The starting design is a 119-residue nanobody (VHH) modelled against a TetR family transcriptional regulator from Sphingomonadaceae, or possibly one domain of it.

Target: MKTIAIFSSLAALALTACDTPAEEPPVVEEKLGDYSAVGTEPGWAVDIKGEEIAFTSQSGNDFTLAVQRMKKTDDGWEVKGFSDRHNINIYITTGVECNDGMSDRVYADTVKIEASENGTLNGCGGAFTESDAGPSA

Starting design: QVQLVESGGGLVQAGGSLRLSCGASGTIFILDWMGWYRQASGKQRELVASIYRGGSTKYADSVKGRFTISRDNAKNTVYLQMNSLKPEDTAVYYCKAGRLDYPRWYWYWGQGTQVTVSS

Here is the predicted structure of the unmutated complex.
């Protein structure tokens, strides 16, 4: 890391006492990829595919938004989408197992949603294991 | 398409009982959530009772102890046993069902059945 720094004329100057130029991180940031989450009481679901967030709910306030921000956090991820009419924040805590309350599925992650018309919603996300719901073939 | 058909409504005297049924057709999947809403004249529609595929139930405070929701998963049918009926229970009762095809919910409504409780 040092890195010599900013690899331009400043790098030429940076000799210098500024000894911690973080290595310029690679410009490629880690991304969440496709992700899905679901909750109950009330029923809701979110599907993040590509750069699109699709949200459906028991109240009927369904919408689709572009992903505006996606940020890796210490505990998982934050994903935000907004438009003139809707706003959603999605907080993913990875690795905290979660049961959806209606089935035998155990999801890998715990999820919290803040949506402008629905308030705070809680649920589960990511991959799941299904002990037995009666297999659909 | 999933279709919900309610039955069992009618006129009953206060203190009486009715049993509502709602059968689903047009799907081979067990519905994940089924429930009953009601709407009295001039009022907002309200949730009365709900039941998940796994059997977990929820009731409005106004009906606890008097109403019992149950379901038959093999028939995709939900029932509402309504005991100790009061004039305040007079409303159109609507069946609602939900299917979770992860990661999407699909919601369906019945057309409603009238329940009238006379004093």
């Amino acid at each position: 890391m040092k890195t010599i720094a900013i690899f331009s004329s400043l790098a030429a100057l940076a000799l210098t006492a500024c000894d911690t130029p973080a290595e310029e991180p690679p410009v490629v940031e880690e991304k969440l990829g496709d992700y899905s989450a679901v909750g109950t009481e009330p029923g809701w679901a979110v599907d993040i595919k590509g750069e699109e967030i699709a949200f459906t709910s028991q109240s009927g306030n369904d919408f689709t938004l572009a992903v505006q921000r996606m940020k890796k956090t210490d505990d998982g991820w934050e994903v935000k989408g907004f438009s003139d009419r809707h706003n959603i924040n999605i907080y993913i805590t990875t690795g905290v197992e979660c049961n959806d309350g209606m089935s035998d599925r155990v999801y890998a992650d715990t999820v919290k949603i803040e949506a402008s018309e629905n308030g705070t919603l809680n649920g589960c996300g990511g991959a799941f294991t299904e002990s037995d719901a009666g297999p659909s073939a | 398409q999933v279709q919900l058909v309610e039955s069992g409504g009618g006129l009953v005297q206060a203190g009486g009982s009715l049993r509502l049924s709602c059968g689903a057709s047009g799907t081979i999947f067990i519905l994940d959530w089924m429930g009953w809403y009601r709407q009295a004249s001039g009022k907002q529609r309200e949730l009365v009772a709900s039941i998940y595929r796994g059997g977990s139930t929820k009731y409005a405070d106004s009906v606890k102890g008097r109403f019992t929701i149950s379901r038959d998963n093999a028939k995709n049918t939900v029932y509402l046993q309504m005991n100790s009926l009061k004039p305040e229970d007079t409303a159109v009762y609507y069946c609602k069902a939900g299917r979770l095809d992860y990661p999407r919910w699909y919601w369906y409504w019945g057309q409603g059945t009238q329940v009238t409780v006379s004093s």

Numbering is sequential along each chain, without an antibody scheme. All structures are predicted, and the binding outcomes are computed from their interfaces rather than measured.

The binder rests mainly on CDR3, which lies across several target strands and their neighboring loops. Binder W105 covers target G43, W44, A45 and M102, while binder Y102 reaches target S36, A37, V38, Y107 and F128. From CDR2, binder Y52 meets target T40, E41 and M102. Each design is compared with the baseline, the best sequence up to that point.

## Design 1: P103I

Binder P103, in CDR3, rests against target S36 and D47. The P103I variant's predicted binding falls far below the baseline's, and the mutation is dropped. No reliable complex emerges, possibly because a β-branched side chain suits this part of the loop poorly.

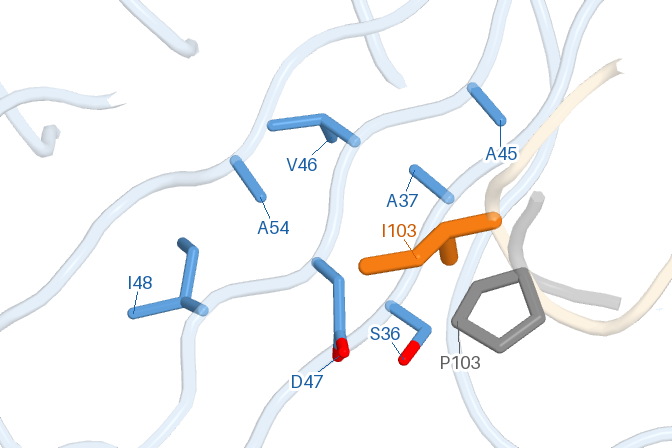
P103I overlaid on the earlier pose near target S36 and D47, with the old side chain gray, the new one orange and target residues blue. Each close-up shows one of several predicted models, with close polar atoms joined by dashes; the discussion ignores those that don't recur across predictions.

## Design 2: G54D and R104K

Binder G54 (CDR2) grazes target M102, and binder R104 (CDR3) skims target A45, D47, A54 and T56. Together, the mutations have little effect on predicted binding, and neither is kept. D54 settles against target M102, while K104 retains only slight contact with target A45. Lysine preserves a long, positive side chain, which may make it tolerable.

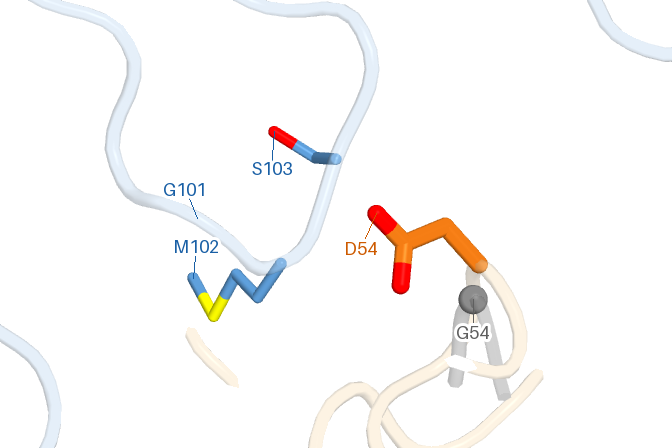
G54D beside target G101, M102 and S103.

## Design 3: L31M and R53S

Neither binder L31 (CDR1) nor R53 (CDR2) contacts the target consistently. Applied to the baseline, the pair strongly disfavors predicted binding and is discarded. The complex cannot be modelled with confidence, and the contacts explain neither why nor which mutation is responsible.

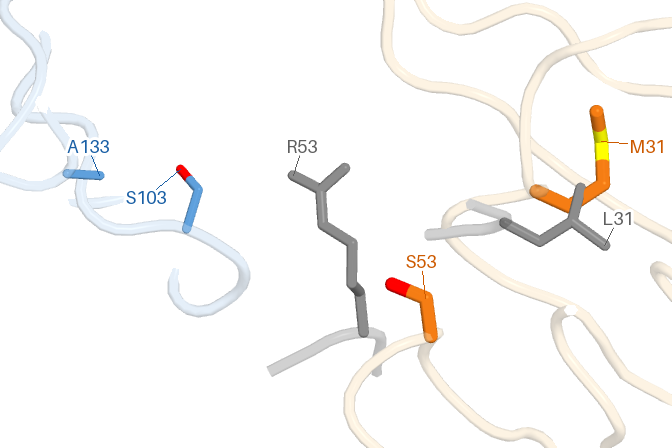
L31M and R53S with target S103 and A133.

## Design 4: S56R and P103F

Binder S56 (CDR2) has no stable contact, and binder P103 touches target S36 and D47. The variant is expected to gain affinity and becomes the baseline.

R56 forms a salt bridge with target E41 and hydrogen bonds to target T40 and the backbone of G101. F103 covers target S36, A37, V38, Y107 and F128, the patch previously held by binder Y102, which loses its hydrogen bond to target S36. Charge pairing and aromatic packing could both contribute, but this design does not separate them.

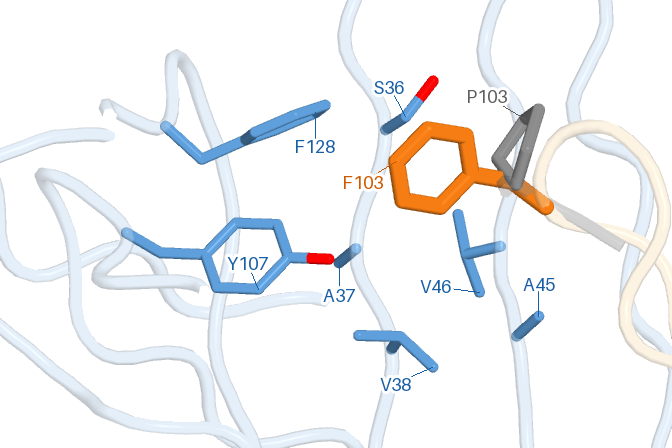
P103F among target S36, A37, V38, Y107 and F128.

## Design 5: K96Q and W105S

In CDR3, binder K96 hydrogen-bonds to the backbone of target Q58. Binder W105 covers target G43, W44, A45 and M102 and hydrogen-bonds to target W44 and T56. For predicted binding, the pair is highly detrimental and is not kept. No dependable pose results. Loss of the large indole is a plausible cause, although K96Q may share responsibility.

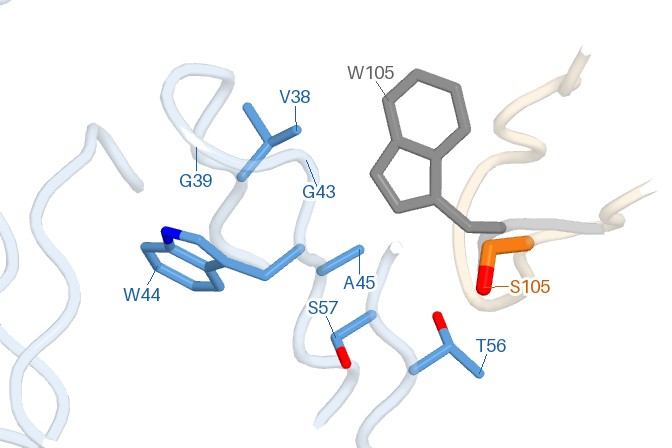
W105S overlaid on the earlier pose near target G43, W44, A45 and T56.

## Design 6: W107Y

Binder W107, in CDR3, lies against target S57 and Q58 and hydrogen-bonds to the S57 backbone. The W107Y variant greatly underperforms the baseline in predicted binding and is dropped. Y107 of the binder keeps only the contact with target Q58. Its hydroxyl may be poorly placed to replace the indole's hydrogen bond.

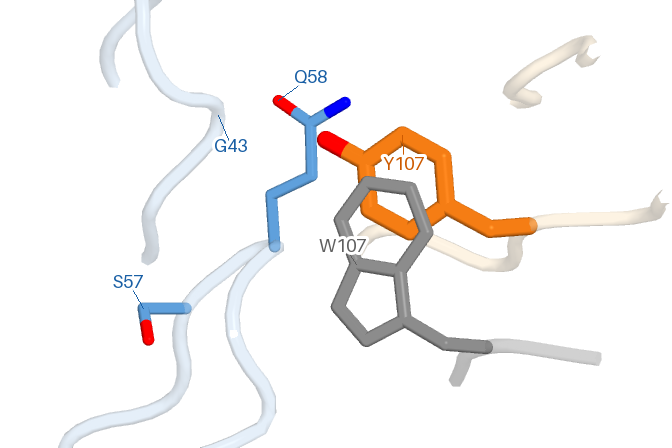
W107Y beside target G43, S57 and Q58.

## Design 7: R104G

Binder R104 makes only glancing contact with target A45, D47, A54 and T56. R104G sharply weakens predicted binding and is discarded. The pose becomes uncertain, which such light contacts do not explain. Since lysine is tolerated in design 2, glycine may loosen CDR3 or remove a useful positive charge near target D47.

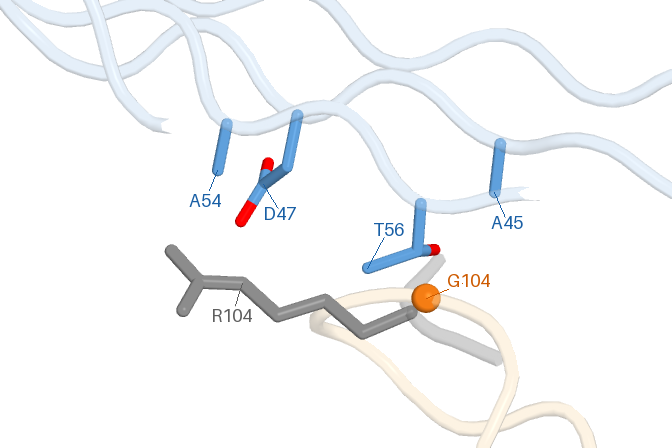
R104G overlaid on the earlier pose near target A45, D47, A54 and T56.

## Design 8: W105R

Binder W105 spans target G43, W44, A45 and M102. Applied to the baseline, W105R strongly disfavors modelled binding and is not kept. The prediction yields no credible complex. The small target residues glycine and alanine probably leave a shelf that suits a flat ring better than a flexible, charged chain.

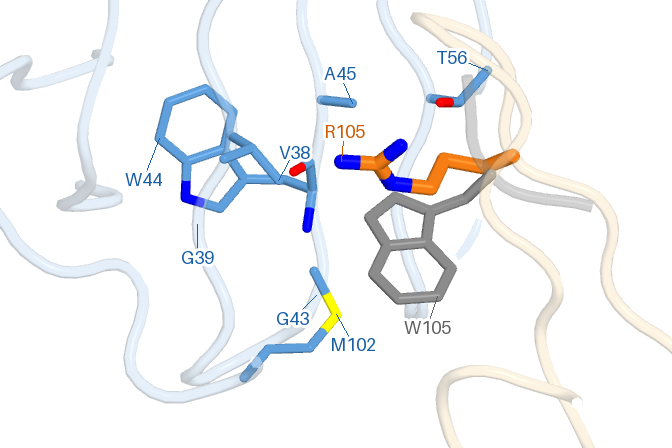
W105R overlaid on the earlier pose near target G43, W44, A45 and M102.

## Design 9: W107F

Binder W107 contacts target S57 and Q58. The W107F variant is expected to roughly keep the baseline's affinity and is not adopted. The pose shifts, placing F107 against target T40, G43, Q58 and M102, while binder Y52 trades target T40 for S103 and D104. New packing may offset the lost hydrogen bonds, in an arrangement that tyrosine's hydroxyl might hinder.

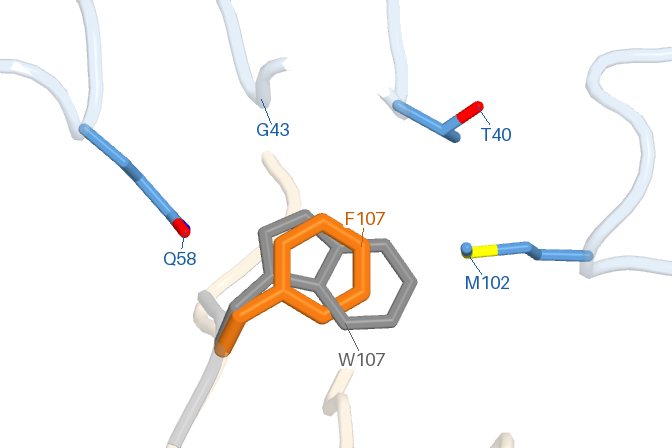
W107F near target T40, G43, Q58 and M102, with the old binder overlaid on the new pose.

## Design 10: R53S and F103P

Binder R53 has no lasting contact, whereas binder F103 covers target S36, A37, V38, Y107 and F128. For predicted binding, the combination is detrimental and is dropped. S53 also stays clear of the target, and P103 reaches only target S36 and D47. The pose shifts, and binder W105 and W107 each lose a hydrogen bond. Removal of the phenyl ring is the likelier cause.

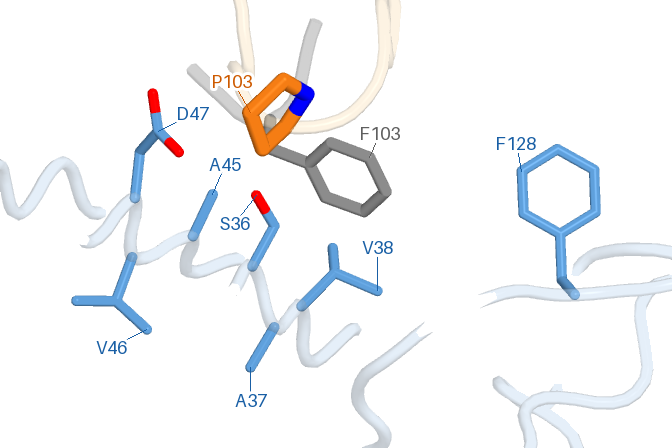
F103P near target S36, V38, D47 and F128.

## Design 11: G54R

Binder G54 only brushes target M102. The G54R variant outperforms the baseline in predicted binding and replaces it. R54 lies along target S103 and forms a salt bridge with target D104, and binder L100 regains contact with target M102. Arginine's reach and charge appear to suit this acidic loop, where aspartate, paired with R104K, brings no gain.

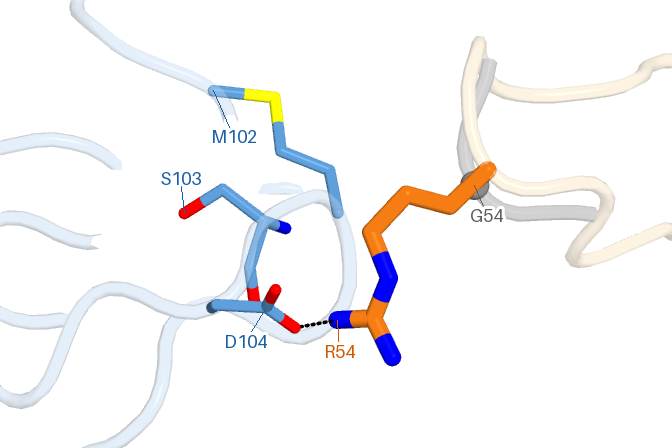
G54R beside target M102, S103 and D104.

## Design 12: R53I and F103P

Binder R53 remains without steady contact, and binder F103 occupies the patch around target V38 and F128. The two mutations weaken predicted binding and are discarded. I53 just reaches target M102, and P103 again touches only target S36 and D47. Binder K58 gains a salt bridge with target E41, but binder R56 loses its hydrogen bonds to target T40. A second decline with proline suggests that the ring at position 103 matters.

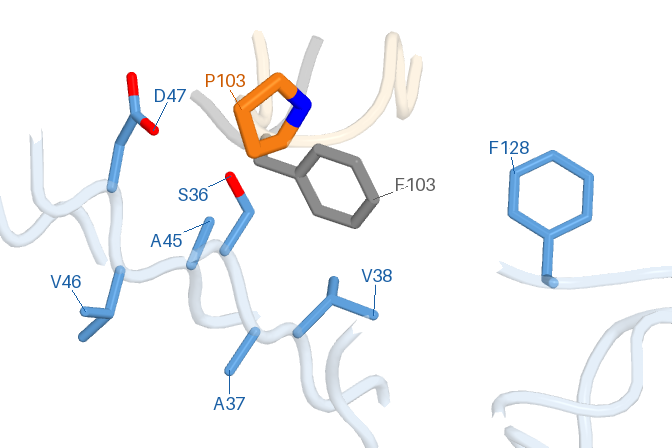
F103P with target S36, A37, V38, D47 and F128.

## Design 13: Y102S

Binder Y102, in CDR3, now has only marginal contact with target D47. Applied to the baseline, Y102S strongly disfavors predicted binding and is not kept. No trustworthy pose is found. The contacts do not account for this, though tyrosine may support the loop in this particular sequence.

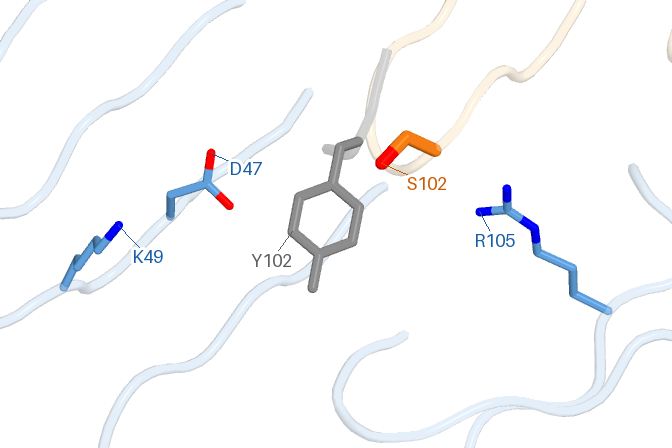
Y102S near target D47, K49 and R105.

## Design 14: R53S

Binder R53 makes no persistent target contact. The R53S variant is expected to gain affinity and becomes the baseline. S53 makes none either, so any benefit is presumably indirect. The result points toward L31M and F103P as the liabilities in designs 3 and 10, although those baselines differ.

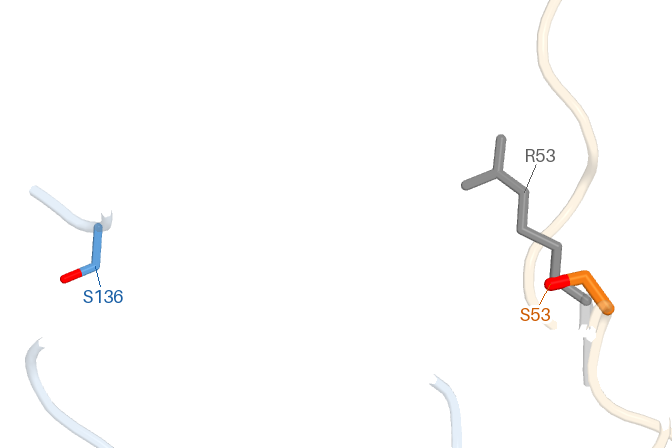
R53S with target S136.

## Design 15: L100F and Y102S

In CDR3, binder L100 contacts target V38 and M102, and binder Y102 now leans on target K49. For predicted binding, the pair is beneficial, and both mutations enter the baseline.

F100 keeps the same partners, perhaps covering their nonpolar surface more fully, while S102 only grazes target D47. Binder F103 adds contact with target D47, and binder R56 loses packing against target E41 and G101. The contrast with design 13 suggests that Y102S depends on L100F, R53S or both.

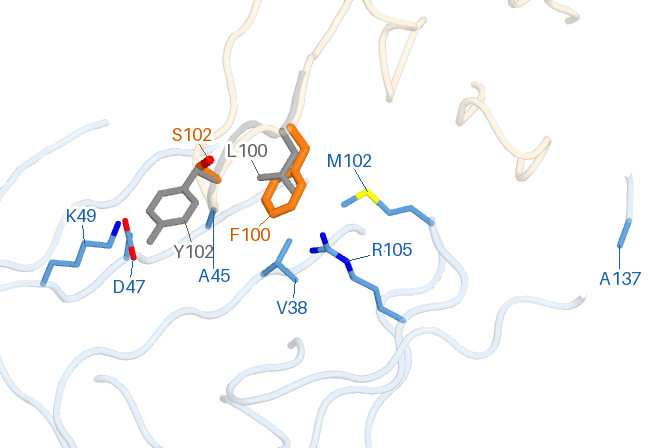
L100F and Y102S near target V38, D47, K49 and M102.

## Design 16: R56E

Binder R56 rests on target T40 and hydrogen-bonds to it and to the backbone of target G101. The R56E variant's predicted binding falls far short of the baseline's, and it is dropped. E56 sits close to the like-charged target E41, the pose shifts, and binder R54 loses its salt bridge with target D104. Repulsion and the loss of hydrogen-bond donors probably both contribute.

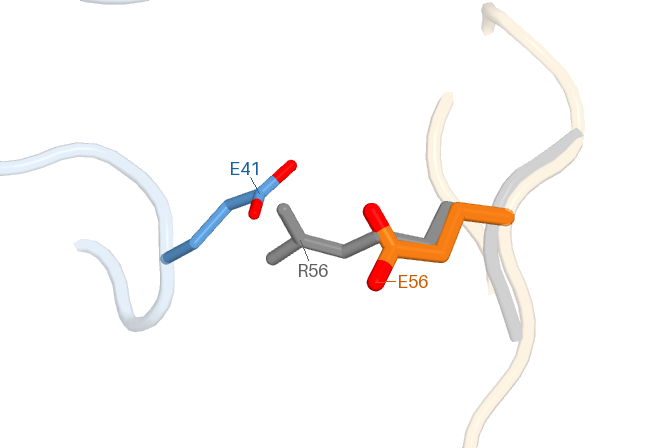
R56E beside target E41, with the old binder overlaid on the new pose.

## Design 17: Y52H and F100M

Binder Y52 contacts target T40 and M102 and hydrogen-bonds to the T40 backbone, while binder F100 covers target V38 and M102. The mutations greatly weaken predicted binding and are discarded. The complex is no longer confidently placed. Both alter packing around target M102, a possible cause, but neither is tested alone.

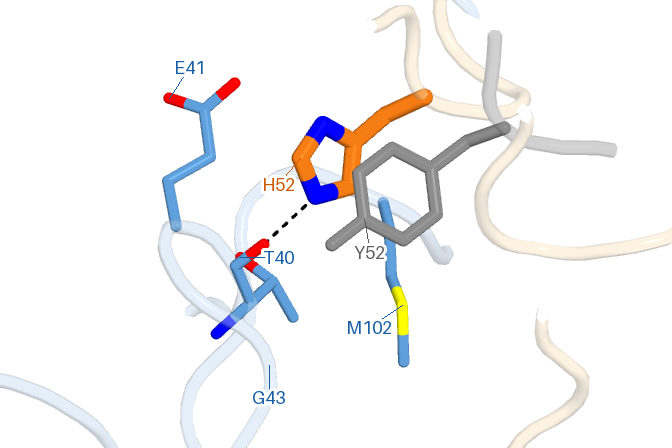
Y52H near target T40, E41, G43 and M102.

## What the predictions favor

Design 15 is the best overall, carrying R53S, G54R, S56R, L100F, Y102S and P103F. Its modelled interface is confident, and its predicted binding is far better than the starting design's.

Final design: QVQLVESGGGLVQAGGSLRLSCGASGTIFILDWMGWYRQASGKQRELVASIYSRGRTKYADSVKGRFTISRDNAKNTVYLQMNSLKPEDTAVYYCKAGRFDSFRWYWYWGQGTQVTVSS

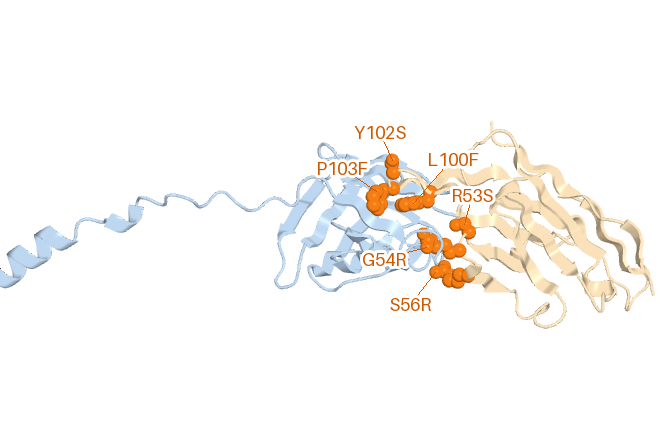
The final complex, with the target pale blue, the binder pale orange and side chains that differ from the start as orange spheres.

The predictions favor an aromatic CDR3 across the target's strands. Binder F103 covers the patch around target V38, Y107 and F128, binder W105 lies over target G43 to A45, and binder F100 bridges target V38 and M102. Binder W107 meets target S57 and Q58, with phenylalanine a comparable alternative in a shifted pose.

In CDR2, they favor arginine at binder 54 to pair with target D104, and at binder 56 to donate hydrogen bonds to target T40 and G101. Serine is preferred to arginine at binder 53. Binder Y52 and K96 supply hydrogen bonds to the target backbone and are best retained, though neither is changed in isolation.

The predictions disfavor glutamate at binder 56, isoleucine or proline at 103, glycine at 104, tyrosine at 107 and loss of the tryptophan at 105. Serine at binder 102 is favored only in the design that also carries F100 and S53.